The starting design was a 120-residue nanobody set against Doc (death on curing), a bacterial toxin.

Target sequence: MKVVWFAYVMLDLKLVKDCIAQDNSKAVQQMVESIKKSVFLLSQQPSSGRLGRVPNTRELIAHKTPFILPYRVRDNQIEILRVLHTSRQRPKDIL

Starting nanobody: QVQLVETGGGLVQAGGSLRLSCAASGNISSIGGMGWFRQAPGKQRELVAAIFSGDLTFYADSVKGRFTISRDNTKGSVYLQMNSLKPEDTAVYYCAAVDPRSSSEDVDYWGRGTQVTVSS

Residues are numbered sequentially along each chain, not by an antibody scheme. All structures and binding outcomes here were computed, and none was measured.

The nanobody lay against a largely helical face of the target. Its framework residues Phe37 and Trp110 rested on the target's Ala7, Leu47 paired backbones with the target's Trp5, and Glu46, Asp61 and Lys64 formed salt bridges to the target's Lys2, Lys36 and Glu33, respectively. CDR2 reached from the target's Met10 to its Lys36, while CDR3 ran along the target from Ala7 to Lys14.

The first mutant, G33F, replaced a CDR1 glycine that only grazed the target's Met10. It scored below the starting design. No reliable pose emerged, so there were no new contacts to read, but a phenyl ring may not have fitted where glycine had needed almost no room.

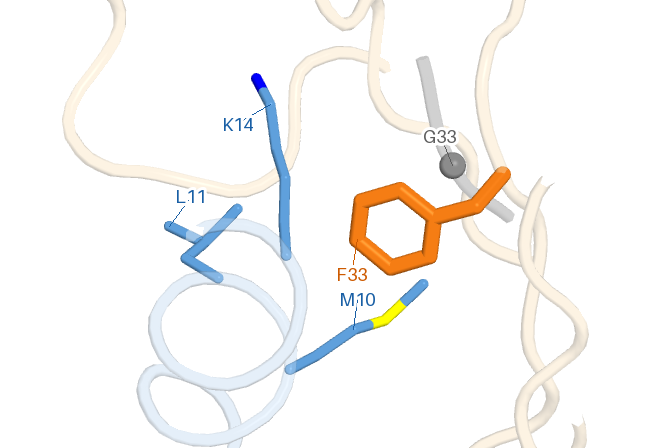
G33F near the target's Met10, Leu11 and Lys14, with the old side chain gray, the new one orange and target residues blue. Here and below, any dashes link polar atoms that lie close in one sampled model; the text counts only contacts that most of the models share.

F52S removed a CDR2 ring that lay against the target's Met10, Leu13 and Lys14. This mutant also scored below the start. Its placement was uncertain, and a small, polar serine probably could not cover the nonpolar patch formed by methionine, leucine and the lysine's carbon chain.

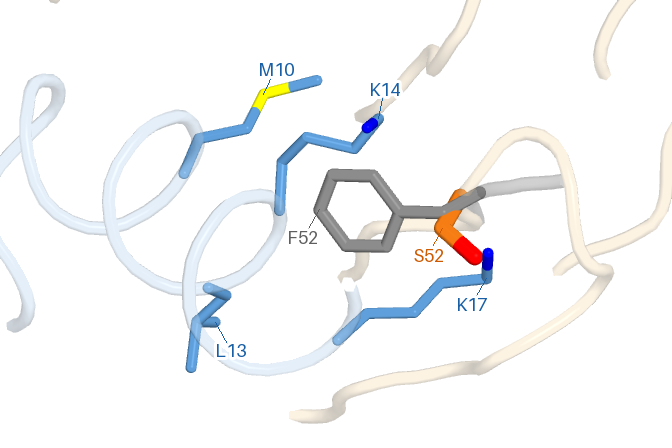
F52S laid onto the earlier design's pose, with the target's Met10, Leu13, Lys14 and Lys17.

In CDR3, V107L lengthened a side chain that rested on the target's Ala7. The mutant scored above the start and became the best design so far. Leucine kept that contact and extended to the target's Met10 and Leu11. The wider hydrophobic coverage apparently outweighed losing the binder's Lys64 salt bridge and the packing of its Pro100 on the target's Lys14.

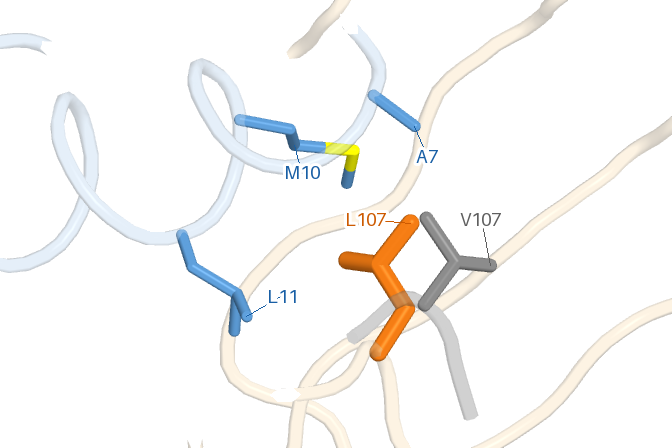
V107L beside the target's Ala7, Met10 and Leu11.

D99L exchanged a CDR3 aspartate that just brushed the target's Lys14. It scored far above the best design so far and was carried forward. Leucine touched the lysine no more than aspartate had, so the contacts did not explain the gain. Removing a charge that was poorly accommodated, or changing the loop's preferred shape, might have helped.

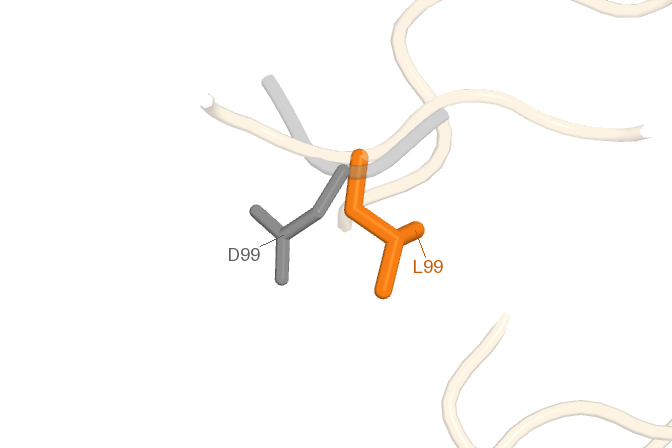
D99L, with no target residue close enough to be drawn.

L107V restored the original valine where leucine now sat against the target's Met10 and Leu11. The score fell below that of the best design so far. Valine only skimmed the target's Ala7, Met10 and Leu11, while the binder's Phe52 lost its packing on the target's Lys17, and Val98 on Lys14. This supported the idea that leucine's extra reach mattered.

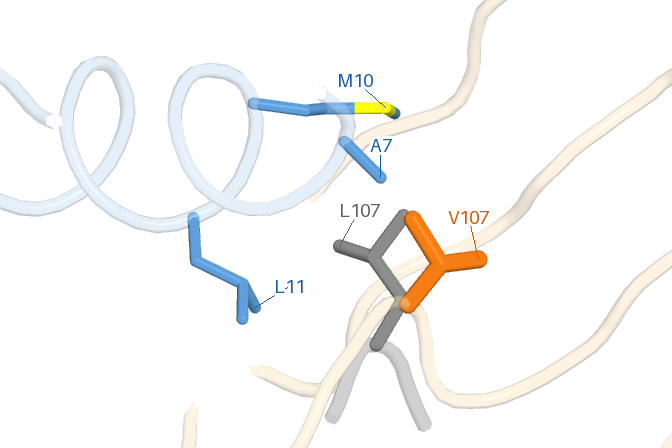
L107V with the target's Ala7, Met10 and Leu11.

G33Y put tyrosine in place of the glycine at the edge of the target's Met10. Its score came in far below the best design so far. The ring settled on the target's Lys14, and the binder's Leu47 gained Met10, but Phe52 lost its packing on the target's Met10, Lys14 and Lys17. The tyrosine seemed to have won its contact by displacing a more useful neighbor.

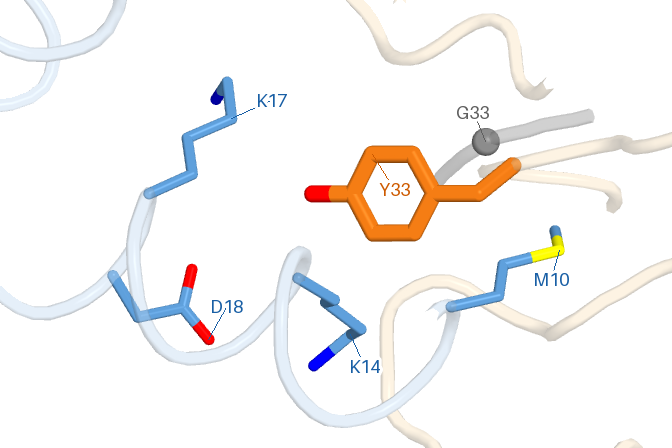
G33Y among the target's Met10, Lys14, Lys17 and Asp18.

P100R replaced a CDR3 proline that by then lay only loosely against the target's Lys14. It scored above the best design so far and took its place. Arg100 hydrogen-bonded through its backbone to that lysine. The binder's Leu47 also gained the target's Met10, though Leu107 lost Leu11. Since the new bond used the main chain, release from proline's rigid ring may have mattered more than the added charge.

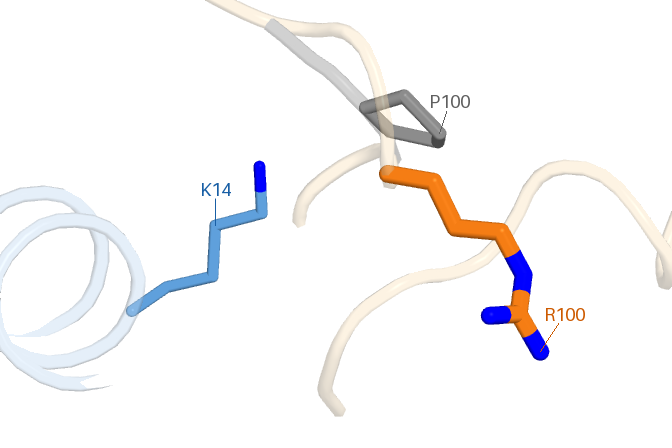
P100R next to the target's Lys14.

E105G stripped the side chain from a CDR3 glutamate whose backbone hydrogen-bonded to the target's Tyr8. The mutant scored about level with the best design so far and was not kept. Glycine lost the bond and only brushed the target's Tyr8 and Leu11, suggesting that neither bond nor side chain had contributed much.

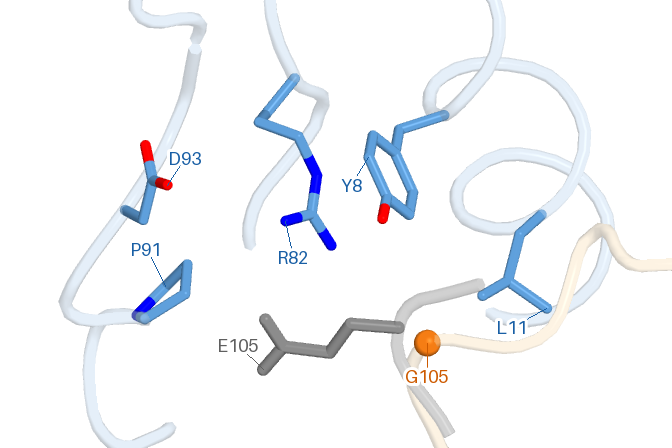
E105G with the target's Tyr8, Leu11, Arg82, Pro91 and Asp93.

Next door, S104H enlarged a serine that had slight contact with the target's Leu11. The score was essentially unchanged, and serine stayed. Histidine did form a hydrogen bond to the target's Arg88, but such a bond at the rim of an interface may do little more than replace one to water.

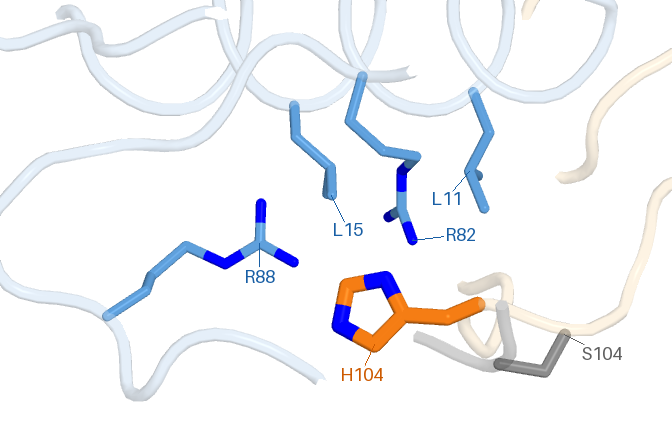
S104H near the target's Leu11, Leu15, Arg82 and Arg88.

D106G removed a CDR3 aspartate that hydrogen-bonded to the target's Tyr8. It scored on a par with the best design so far, which stood. Glycine made only a glancing contact with the target's Leu11, so this bond to Tyr8 also looked dispensable.

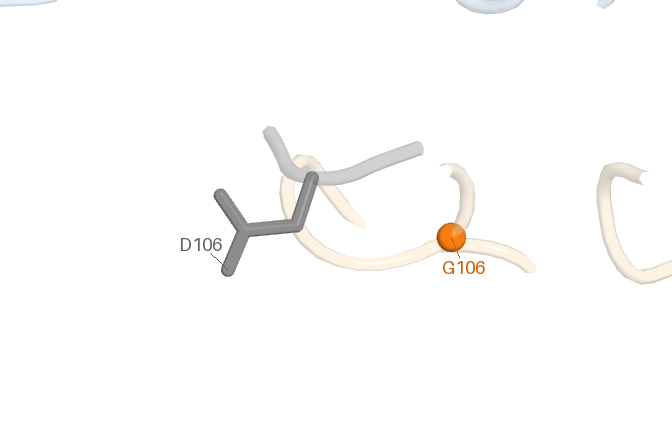
D106G with the old binder laid onto the new pose and no target residue near enough to draw.

In CDR2, T57P replaced a threonine whose backbone hydrogen-bonded to the target's Gln29. This mutant scored far below the best design so far. Proline held no stable contact. The binder's Leu56 also came off the target's Lys17, Leu47 came off Met10, and the Lys64 salt bridge, present again in the parent, was lost. Proline has no amide hydrogen and restricts the backbone, so it probably both broke the bond and distorted this stretch.

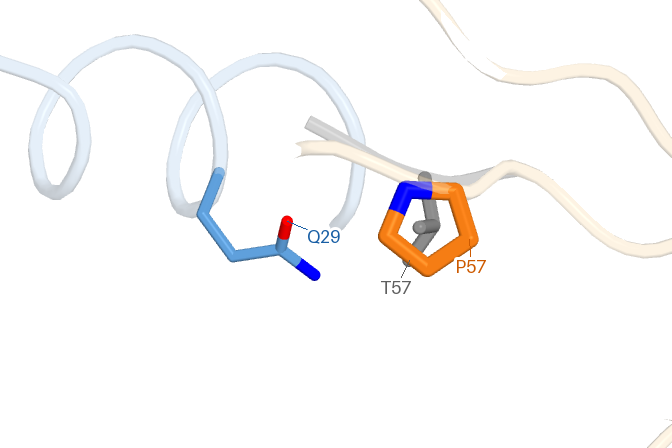
T57P beside the target's Gln29.

E105F introduced a ring at the glutamate whose backbone bonded to the target's Tyr8. The result was a score below the best design so far. Phenylalanine gave up the bond and barely reached the target's Tyr8 and Leu11. Glycine had lost the same bond harmlessly, so the likelier cost was a bulky ring with nowhere to nestle.

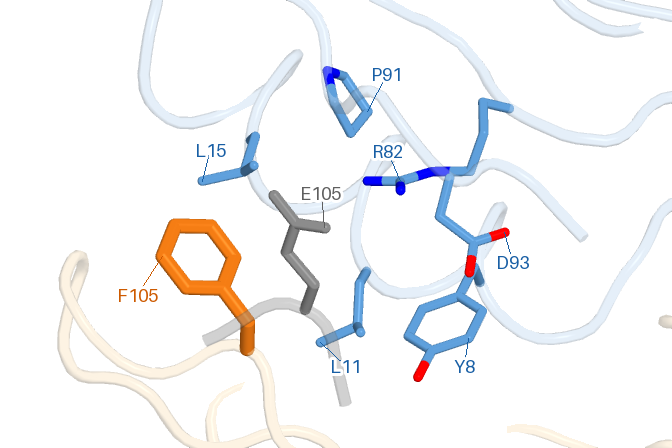
E105F with the target's Tyr8, Leu11, Leu15, Arg82, Pro91 and Asp93.

S53T/L56I/S102G changed three binder residues at once. Ser53 had hydrogen-bonded to the target's Lys17, Leu56 had lain on its Lys17, Val28 and Gln29, and Ser102 had skimmed its Leu11, Lys14 and Leu15. Together they scored above the best design so far, and all three were carried forward. Thr53 kept the bond, Ile56 traded the target's Lys17 for Ser25, and Gly102 stayed marginal. The binder's Gly54 gained a backbone hydrogen bond to the target's Ser25, while Glu46 lost its packing on the target's Val4. The two β-branched residues may have seated CDR2 better, but no single swap could be credited.

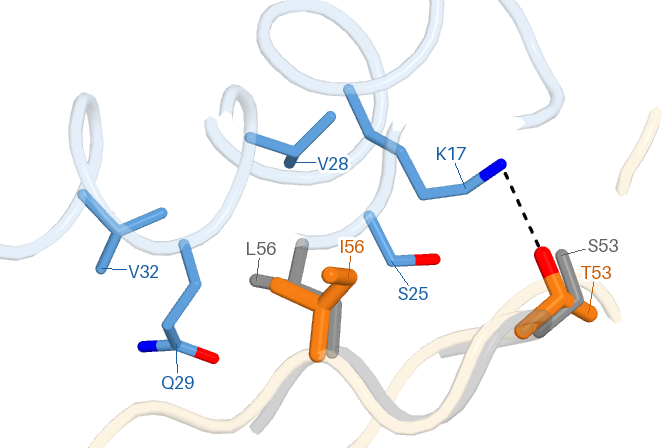
L56I and S53T with the target's Lys17, Ser25, Val28, Gln29 and Val32.

At the base of CDR3, A97T replaced an alanine in faint contact with the target's Met10. It scored about the same as the best design so far and was set aside. Threonine found no lasting partner. The binder's Glu46, Leu47 and Leu107 gained packing on the target's Val4, Val9 and Leu11, respectively, but Glu46 lost its salt bridge to Lys2. These shifts may have cancelled out.

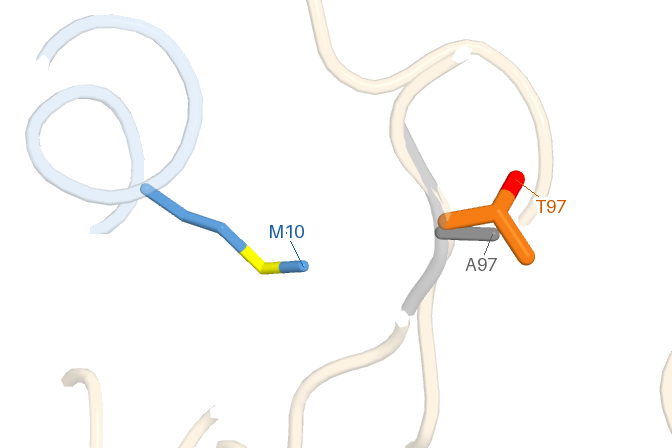
A97T beside the target's Met10.

E105L changed the glutamate when it was only brushing the target's Tyr8 and Leu11. The mutant scored level with the best design so far, and glutamate remained. Leucine made no persistent contact, consistent with a position that tolerated some variety but offered little to grip.

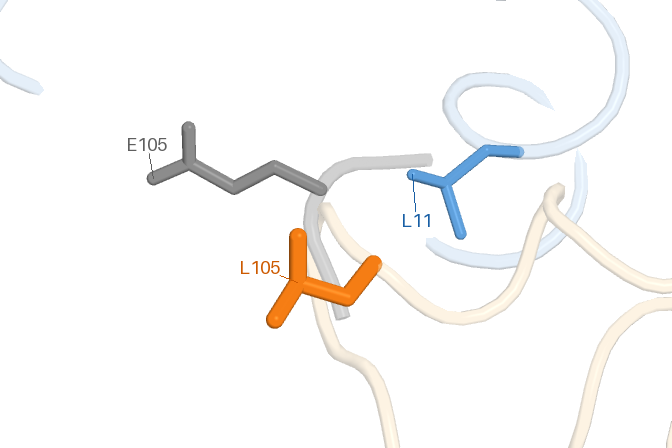
E105L near the target's Leu11.

D55Q neutralized a CDR2 aspartate at the fringe of the target's Gln29. Its score sat neither clearly above nor below the best design so far, so it was dropped. Glutamine was just as peripheral, and the position probably faced mostly solvent.

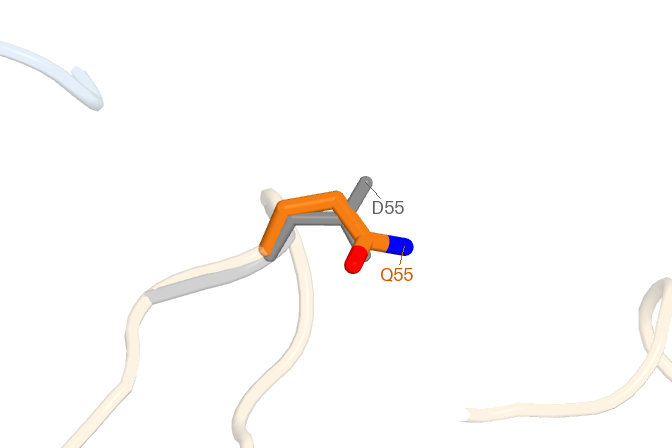
D55Q, with no target residue within drawing range.

T53S/I56L/E105G combined two reversions with the glycine swap. The binder's Thr53 had bonded to the target's Lys17, Ile56 had covered the target's Ser25, Val28 and Gln29, and Glu105 had grazed its Tyr8 and Leu11. This combination scored below the best design so far. Ser53 kept the bond, Leu56 moved from the target's Ser25 back to Lys17, and Gly105 remained marginal. The binder's Glu46 regained the target's Val4, but Gly54 lost its bond to Ser25. Because E105G alone had been neutral in an earlier design, the CDR2 pair was the likelier cause, though its two members were not separated.

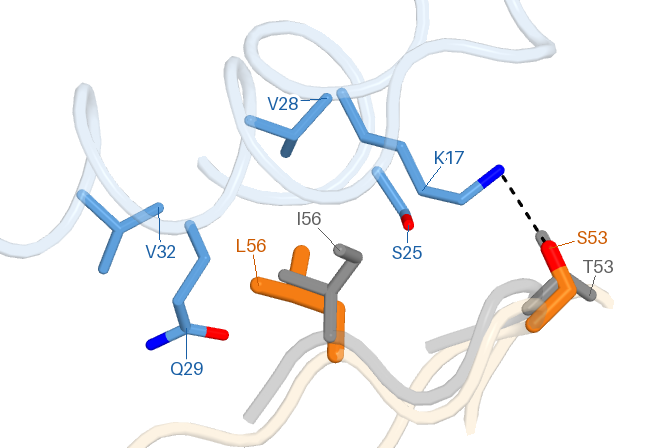
I56L and T53S with the target's Lys17, Ser25, Val28, Gln29 and Val32.

G33D/G35A/R101K altered two CDR1 glycines that lightly touched the target's Met10 and a CDR3 arginine that lightly touched its Lys14. The score landed below the best design so far. Asp33 formed salt bridges with the target's Lys14 and Lys17, Ala35 pressed on Met10, and Lys101 held no contact. The binder's Glu46, Ile56 and Leu107 gained packing, but Leu47 came off the target's Met10, and the backbone bonds from Gly54 to the target's Ser25 and from Leu99 to its Lys14 disappeared. Filling the space above the glycines may have shifted the loops, although the blame could not be assigned to one swap.

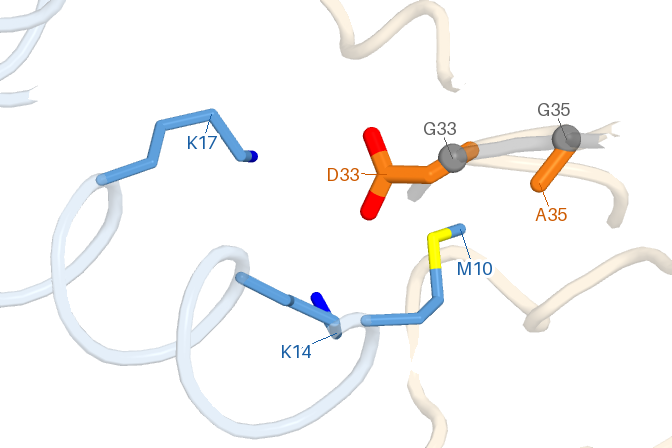
G33D and G35A facing the target's Met10, Lys14 and Lys17.

G33I placed a branched aliphatic side chain on the glycine bordering the target's Met10. It scored far below the best design so far. Isoleucine lay against the target's Met10 and Lys14, but the binder's Phe52 lost those same partners and Gly54 lost its bond to the target's Ser25. Every mutant with a side chain here had fared worse, which suggested that the space needed to stay open.

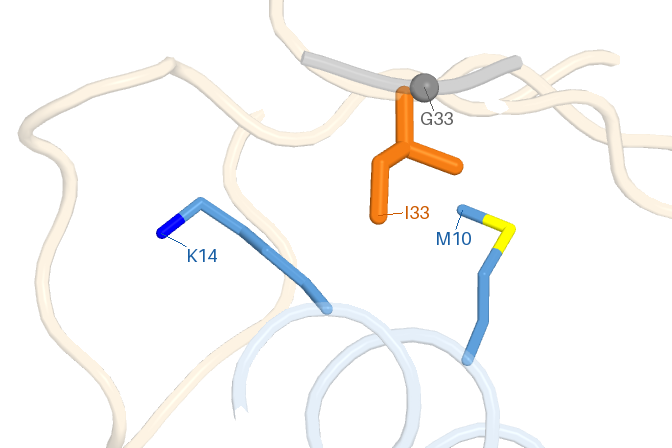
G33I against the target's Met10 and Lys14.

The best design overall carried S53T/L56I/D99L/P100R/S102G/V107L. It scored far above the start, and its interface was predicted with confidence.

Final nanobody: QVQLVETGGGLVQAGGSLRLSCAASGNISSIGGMGWFRQAPGKQRELVAAIFTGDITFYADSVKGRFTISRDNTKGSVYLQMNSLKPEDTAVYYCAAVLRRGSSEDLDYWGRGTQVTVSS

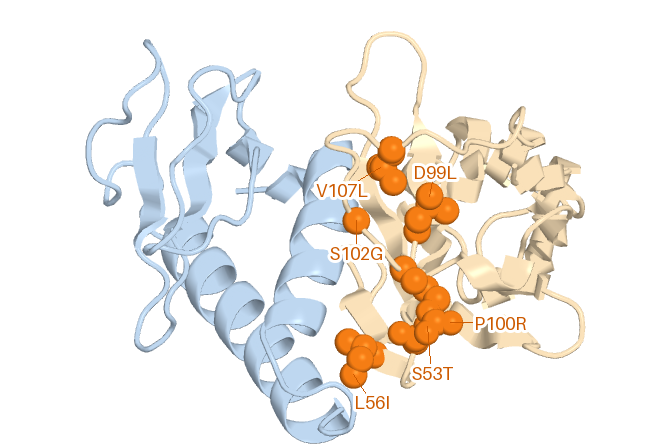
The final complex, with the target pale blue, the binder pale orange and side chains that differ from the start shown as orange spheres.

The predictions favored a binder that covered the target's Trp5, Ala7, Met10, Leu11, Leu13 and the carbon chain of Lys14 with nonpolar side chains. In the nanobody this meant an aromatic ring at 52 and leucine rather than valine at 107, supported by Phe37, Leu47, Phe58, Val98 and Trp110, which were never varied. Leucine beat aspartate at 99 and arginine beat proline at 100, and both ended up bonding to the target's Lys14 through their backbones. In CDR2, the modelled preference was for Thr53 and Ile56 together, with a hydrogen bond to the target's Lys17 and backbone bonds from binder positions 54 and 57 to the target's Ser25 and Gln29. Salt bridges to the target's Lys2, Glu33 and Lys36 lined the edges.

The predictions disfavored replacing the binder's Gly33, shrinking Phe52 to serine, and placing proline at 57 or a bulky ring at 105. The other swaps at binder positions 55, 97 and 104 to 106 made little difference on their own. New contacts were predicted to be a poor bargain when they displaced Phe52 or cost the backbone bonds of CDR2.